# A minibinder against a Nonomuraea DNA-binding protein

The starting design was a 63-residue minibinder that lay along two exposed strand edges of its target, a DNA-binding protein from Nonomuraea (the sequence may represent one domain).

Target: MKFEFGYAERQPDTPLVRVGDRLLPQRIDVVLPGDGSQPRFTARLEVVGGIPQCREIAIASVEGGREVKQLDLRGIGIAEMVEEVFALFATRVIFEGEGHITAVKEIGEKAHVETLRMIADARKGKGARKITPEFLAEVARVYKDNAGKSPTVAVQRSFNVSPRMAGNYIRRARDLGMLPEVTDGRRRT

Starting design: LPPGVRAELVYDPEEDVYGALVTFPASLEPDIGRIRFVFEDPDGRRQVFNLGGPRESDRAELR

Co-folded model of the target and the binder:
């Protein structure tokens, strides 16, 4: 019997990004094709601000299939989906020095379990998040993209961190010259 | 392979983990996932890896 329940896929030109000691594709698309009795499910997964997350879900009837119903939303474990899918695509960085990176693409149950734990921790903000110039540049980009409307909140939401931690990241980005100096009385909330 | 990229198959018998170990210039980090690493073992069997994806492809089956 031949069957396929669904798949997760990255586009060939998707860049890799760092999350902790892992390289992940910046975007993964999930597709459960469905059939006459089960609607199509799709999800867009992305790494935003160093955090693996789900950005979009769609449920659609297939051609000639039944209508979408409330029950089709039942049992969607978004966090579990994000963790399991990204773990399939992860590569571990084991050394970085002298302008070179050494990474390993590992196949094995123990490696998979360790990757799941790392991704789950990163989503909760508990993992070893490196505050690098590259990370702070991303913070600065989010801040600048939202300068007209609640930029600090945008950083909080994009990076899933507290207001205090978001302020810390913004200050560090400003100290590195990635953001303009704050002039008196011109802060936006 | 682009200059400065090295790759080899590795196996850790204690962890029952195998894979591709790749060393590359840091400047290639965002793009290294576009490269397929093809190995031939002594038996002539072909092993293909990419970084930042499932073993041989950009697609993984889900259940």
């Amino acid at each position: 019997m031949k069957f396929e329940f669904g798949y997760a896929e990255r586009q060939p030109d998707t860049p890799l990004v760092r999350v902790g000691d892992r390289l992940l594709p910046q975007r993964i698309d999930v597709v459960l094709p469905g059939d006459g009795s089960q609607p199509r499910f799709t999800a867009r997964l992305e790494v935003v601000g160093g955090i693996p997350q789900c950005r979009e879900i769609a449920i659609a009837s297939v051609e000639g299939g039944r209508e979408v119903k409330q029950l089709d939303l039942r049992g969607i474990g978004i966090a579990e989906m994000v963790e399991e899918v990204f773990a399939l695509f992860a590569t571990r960085v084991i050394f970085e020095g002298e302008g070179h990176i050494t990474a390993v693409k590992e196949i094995g149950e123990k490696a998979h379990v360790e990757t799941l734990r790392m991704i789950a921790d990163a989503r909760k903000g508990k993992g070893a998040r490196k505050i690098t110039p590259e990370f702070l540049a991303e913070v600065a980009r989010v801040y600048k993209d939202n300068a007209g409307k609640s930029p600090t909140v945008a950083v909080q939401r994009s990076f899933n961190v507290s207001p205090r931690m978001a302020g810390n990241y913004i200050r560090r980005a400003r100290d590195l010259g990635m953001l303009p100096e704050v002039t008196d009385g011109r802060r936006r909330t | 392979l682009p200059p400065g990229v090295r790759a080899e198959l590795v196996y850790d018998p204690e962890e029952d983990v195998y894979g591709a170990l790749v060393t590359f210039p840091a400047s290639l980090e965002p793009d290294i996932g576009r490269i397929r690493f093809v190995f031939e073992d002594p038996d002539g069997r072909r092993q293909v890896f990419n970084l930042g994806g499932p073993r041989e492809s950009d697609r993984a089956e889900l259940r």

Binder strand 2 paired through its backbone with target residues I101 to I107, and binder strand 5 with target G6 and A8. Between them, helix 1 and the loop before strand 5 met target R10, L16 and F89. All structures and changes in binding were computational predictions, unconfirmed by measurement. Substitutions refer to the binder, and each variant was built on and compared with the incumbent, the best design up to that point.

## The C-terminus and the loop before strand 5

R63Q changed the terminal residue, which only grazed target F5. The variant was predicted to bind the target about equally well and was not kept. Q63 found no steady partner, suggesting that the arginine contributed little.

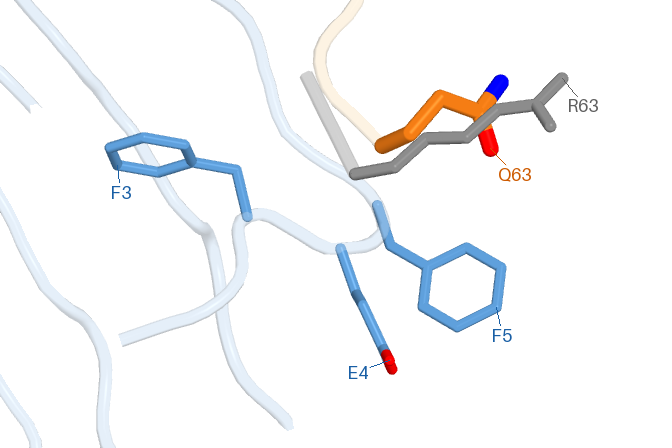
R63Q near target F3, E4 and F5, with the old side chain gray, the new one orange and target residues blue. In every panel, a dashed line is a polar contact in that particular model; the text counts only contacts that most of the models share.

G52E replaced a loop glycine whose backbone hydrogen-bonded to target R10 and T91. Carrying it, the binder was expected to be weaker than the incumbent. E52 formed a salt bridge with target R10 and packed against F89, but the glycine's hydrogen bonds disappeared, as did strand 2 pairing with target K105 and I107. The loop may need glycine's flexibility.

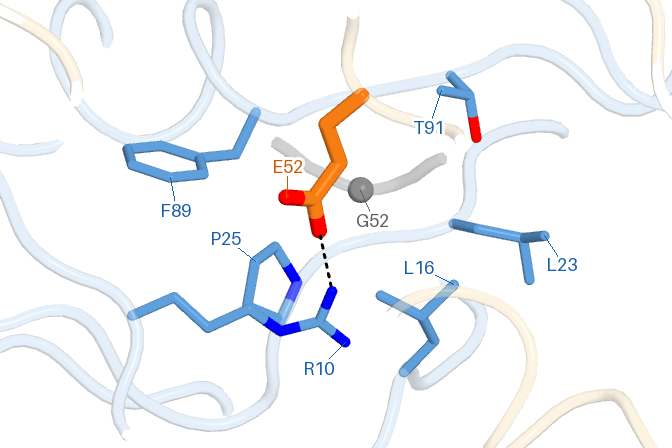
G52E with target R10, F89 and T91.

## Helix 1 and the loop before strand 2

E29Q altered a helix 1 glutamate that packed against target R18, L23 and I101 and formed a salt bridge with R18, but also lay near the like-charged target E96. The binder was predicted to bind better, and this variant became the incumbent. Q29 kept the L23 and I101 packing and hydrogen-bonded to the backbone of target L16, which binder I32 now also touched. That bond and relief from repulsion plausibly outweighed the lost salt bridge.

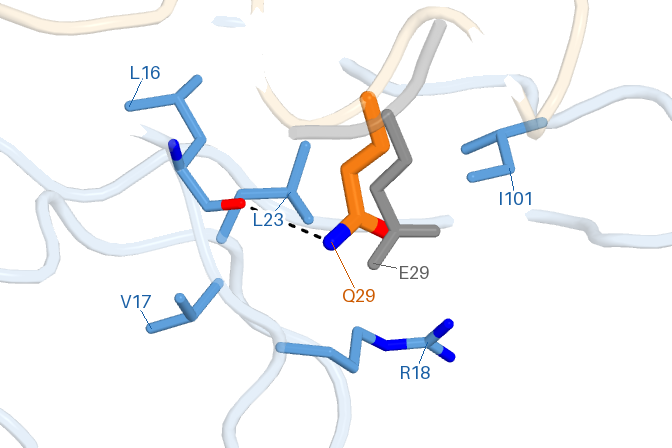
E29Q among target L16, R18, L23 and I101.

Q29M exchanged that hydrogen-bonding amide for a hydrophobic side chain. The variant was predicted to bind worse. M29 packed against target L16, L23 and I101, but neither it nor binder P30 hydrogen-bonded to the L16 backbone. Since methionine is also neutral, removing the charge was apparently not enough.

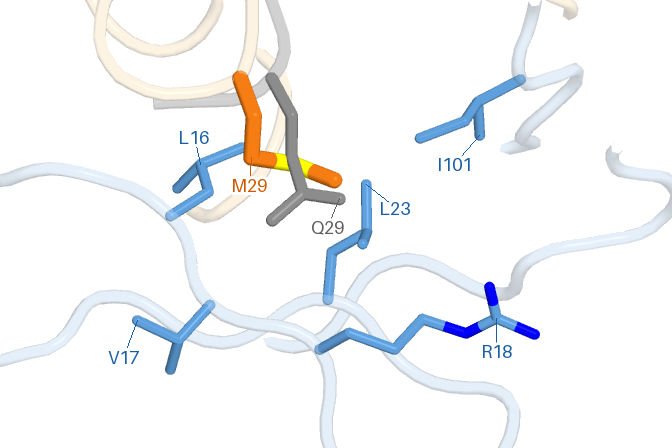
Q29M beside target L16, L23 and I101.

E14D shortened a loop residue that had no steady target contact. The binder was no different in computed strength, and the incumbent stayed. D14 likewise made no lasting contact.

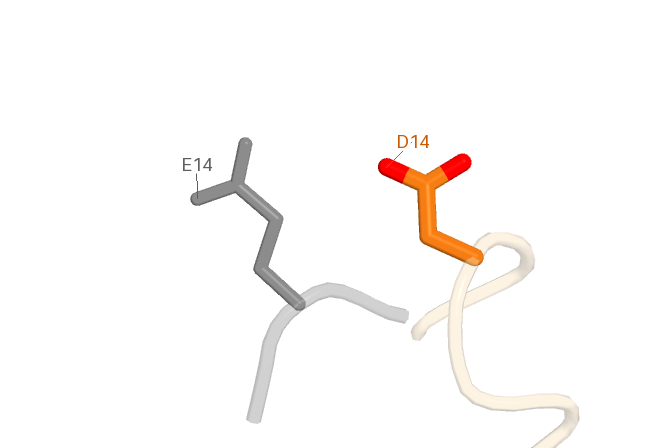
E14D, with the old binder overlaid on the new pose and no target residue near enough to draw.

## Strand 2 and the surroundings of target R10

Y18F+R34E changed a strand 2 tyrosine that paired with and packed against target I107, and a helix 1 arginine that touched target D13. Predicted binding was far worse than the incumbent's. No reliable pose emerged, so there were no contacts to interpret. E34 may have repelled target D13, but the loss of the tyrosine hydroxyl was not tested separately.

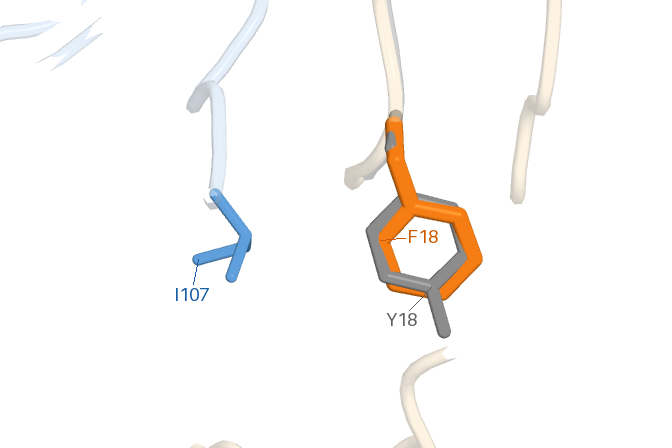
Y18F with target I107.

L51W+R59K combined a loop position whose backbone bonded to target T91 with a strand 5 arginine that packed against target Y7 and formed a salt bridge with E9. This variant was expected to bind far worse. W51 reached target L16, T91, A103 and K105, while K59 had no steady contact and helix 1 lost contacts with target L16 and I101. The bulky indole may have displaced the helix, although the lysine could share responsibility.

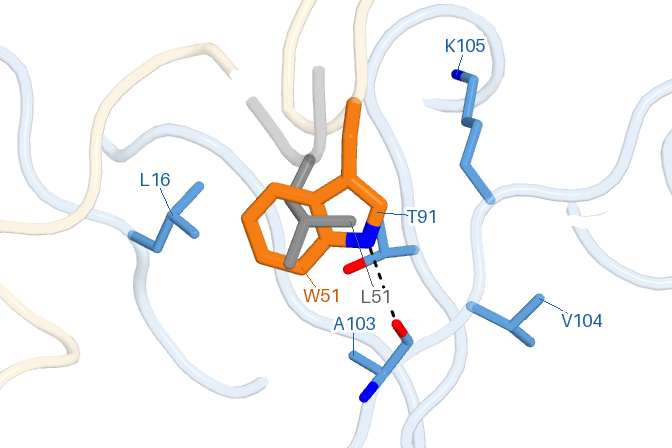
L51W among target L16, T91, A103 and K105.

F24Y added a hydroxyl to the strand 2 ring that packed against target I101, at a position also paired with that residue's backbone. The binder was modelled as far weaker than the incumbent. Y24 kept both interactions, but binder P30 and I32 lost hold of target L16. A polar group in this hydrophobic patch may have unsettled the adjacent helix.

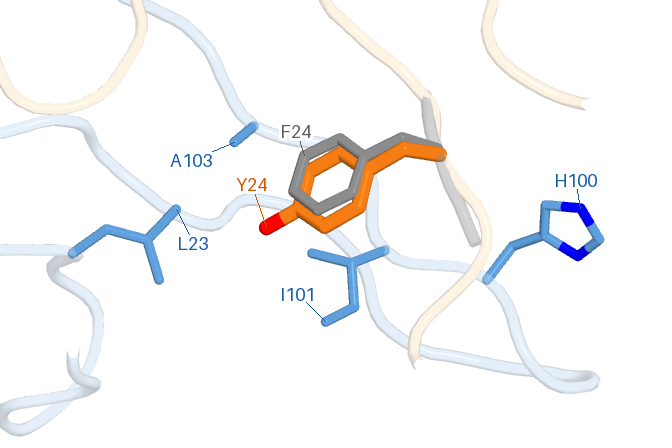
F24Y near target L23, I101 and A103.

N50D+R63K changed a loop asparagine that grazed target K105, along with the terminal arginine, whose backbone bonded to target E4 in the incumbent. The binder was predicted to bind far worse. D50 formed a salt bridge with target R10, K63 had no steady contact, and binder F49 left target K105 and I107. The new ion pair may have pulled the loop out of place, though neither substitution was isolated.

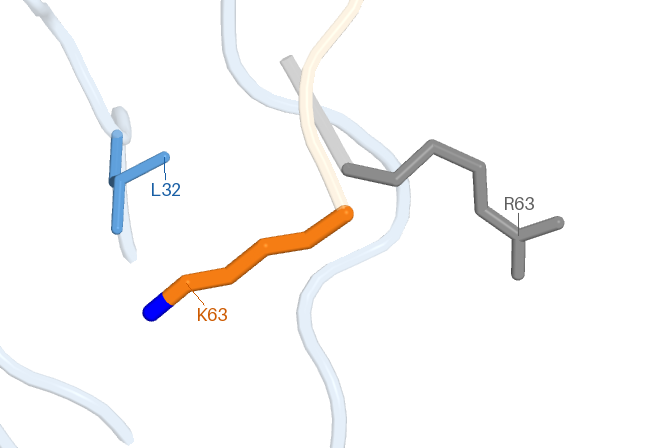
R63K with target L32, the old binder overlaid on the new pose.

G4H+G33D replaced a loop glycine lightly touching target H100 and a helix 1 glycine whose backbone bonded to target R10. The variant was computed to bind far worse. H4 still only brushed target H100. D33 formed a salt bridge with target R10 and pressed against L16, while binder P30, I32 and R34 all lost contacts. Crowding at position 33 was a plausible but unproven cause.

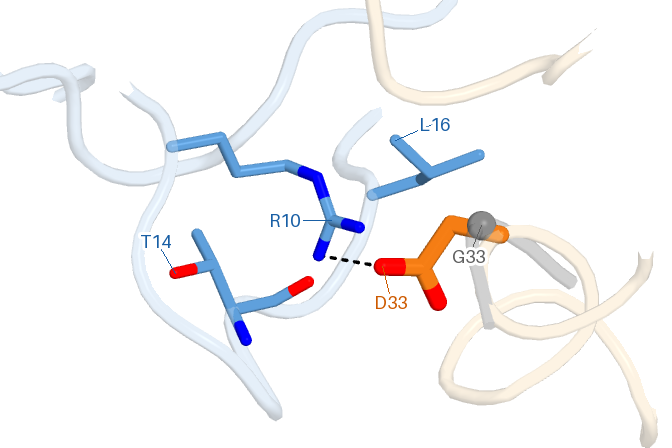
G33D against target R10, T14 and L16.

V22A+A26G trimmed a strand 2 residue paired with target A103 and a helix 1 residue that bonded to target G99 and packed against I101. The binder was expected to be about as strong as the incumbent, which remained in place. Both backbone bonds survived, although G26 no longer packed against target I101. These positions seemed to contribute mainly through their backbones.

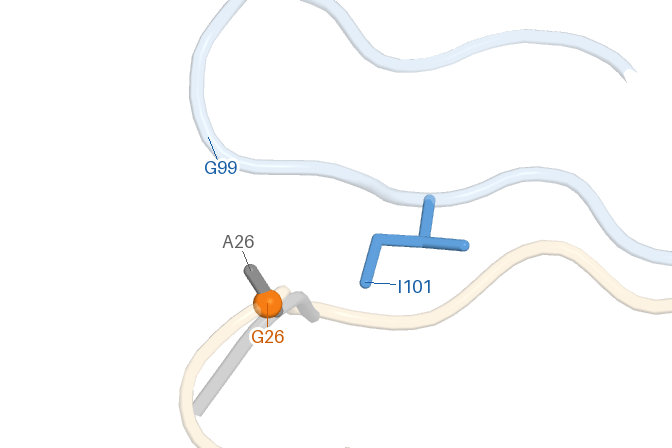
A26G beside target G99 and I101.

F24V put a small branched side chain in place of the ring resting on target I101. Binding was predicted to be far worse. V24 kept the backbone pairing but lost the packing, and binder Q29 lost its bond to target L16. Together with F24Y, this suggested that the site needed a side chain both large and nonpolar.

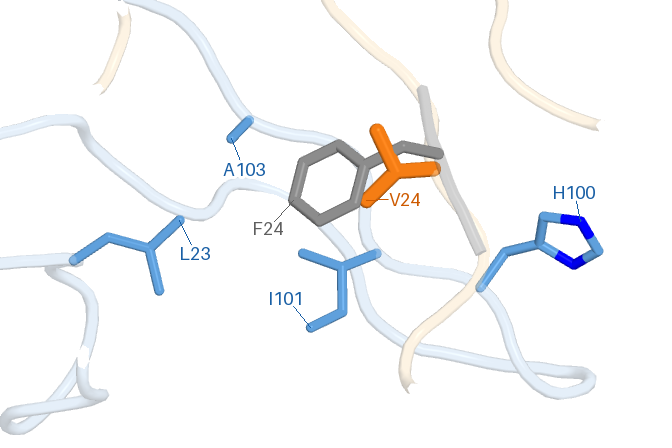
F24V near target L23, I101 and A103.

## Strands 2 and 5 and their neighbours

V17A+E61D shortened a strand 2 valine, by then without steady target contact, and a strand 5 glutamate that skimmed target G6 and Y7. The variant was predicted to bind better and became the incumbent. A17 packed against target I107, which binder Y18 and F49 released, and binder N50 gained a backbone bond to target K105. D61 remained peripheral. The smaller residue at 17 may have let the strand settle differently, but this variant did not separate the two effects.

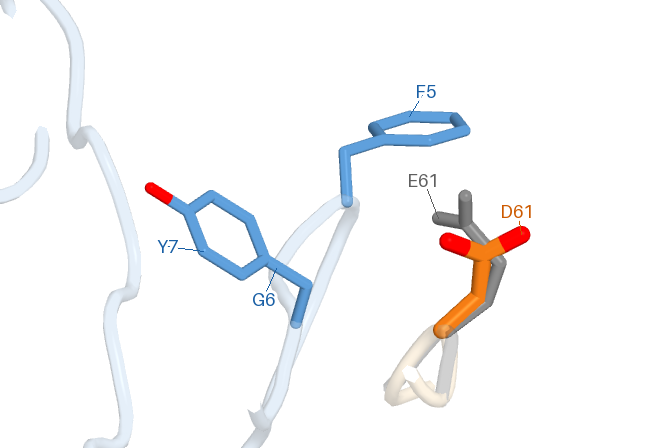
E61D alongside target F5, G6 and Y7.

A17L enlarged the alanine lying against target I107. The binder was modelled as weaker than the incumbent. L17 only grazed target R92, V104 and E106. Binder Y18 regained target I107, but the contacts of binder E15 with target G108 and binder N50 with target K105 vanished. Leucine was apparently too large to sit as alanine had.

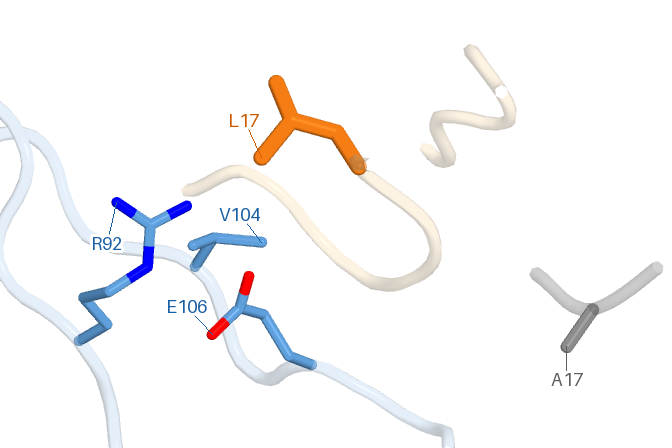
A17L with target R92, V104 and E106, the old binder overlaid on the new pose.

G33A+R59K changed the helix glycine bonded to target R10 and the arginine lying against target Y7 and E9. The binder was predicted to bind worse. A33 kept the backbone bond and touched target L16, and K59 kept the packing and formed a salt bridge with target E9. However, binder N50, L51 and L62 lost contacts with target K105, T91 and A8, respectively. Either substitution could have shifted the fit, as both positions had figured in earlier pairs predicted to weaken binding.

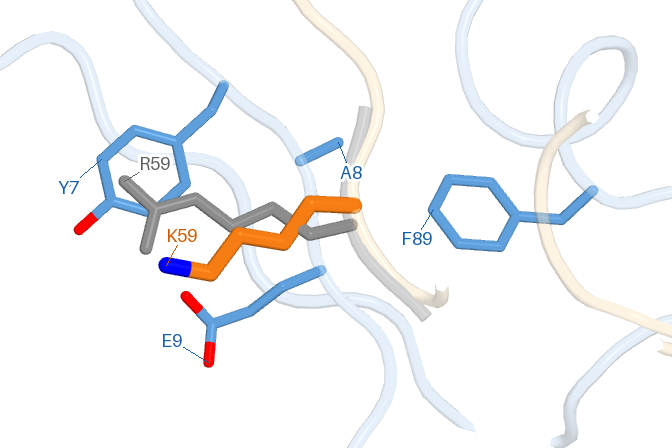
R59K with target Y7, A8, E9 and F89.

E14D+D61E shortened the loop glutamate, which now formed a salt bridge with target K110, and restored glutamate at the position skimming target G6 and Y7. The variant was expected to bind about equally well and was not adopted. D14 lost the salt bridge, and E61 stayed peripheral. This suggested that the bridge was dispensable and that V17A had supplied most of the earlier predicted gain.

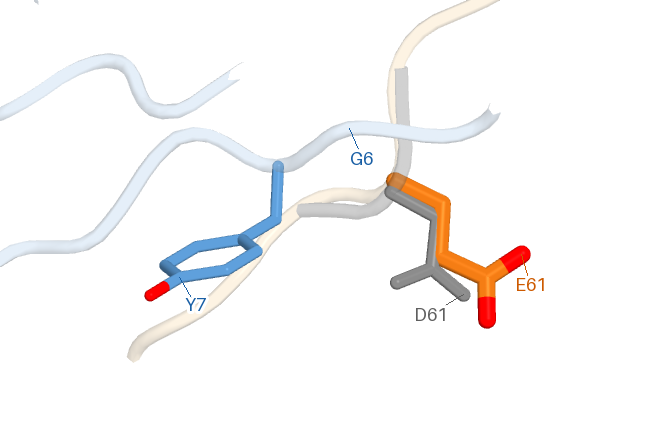
D61E alongside target G6 and Y7.

## What the target favors

The best design overall carried V17A+E29Q+E61D. It was predicted to bind far better than the starting design, with a confidently modelled interface.

Final design: LPPGVRAELVYDPEEDAYGALVTFPASLQPDIGRIRFVFEDPDGRRQVFNLGGPRESDRADLR

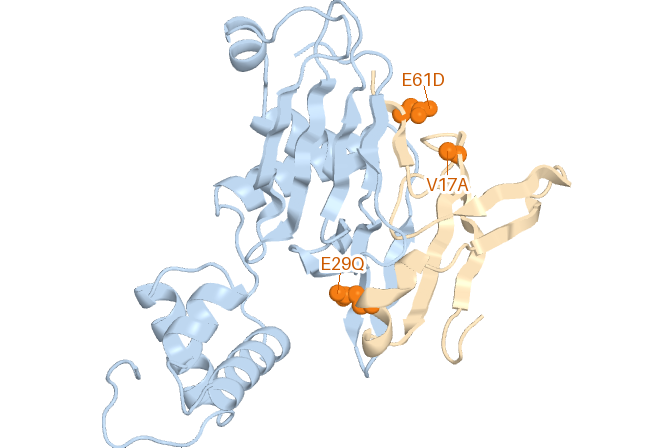
The final complex, with the target pale blue, the binder pale orange and side chains that differ from the start as orange spheres.

The predictions favored a binder anchored by backbone pairing: binder A20, V22 and F24 with target K105, A103 and I101, and binder D58, A60 and L62 with target R10, A8 and G6. Nonpolar packing supported this, with binder L21 against target I94 and binder P54 and A60 against target F89.

Among the side chains tried, the predictions favored phenylalanine at binder position 24 for target I101, a neutral amide at 29 to reach the target L16 backbone, and small alanine at 17 against target I107. Glycine was the safest choice at 33 and 52, as were the original L51 and R59, although most of that evidence came from paired substitutions. Positions 14, 22, 26, 61 and 63 appeared more tolerant.

The predictions disfavored added bulk near target L16 and new acidic residues around target R10. Acids at binder positions 33, 50 and 52 each formed a salt bridge with that arginine, yet each of those variants lost contacts elsewhere and was predicted to bind more weakly.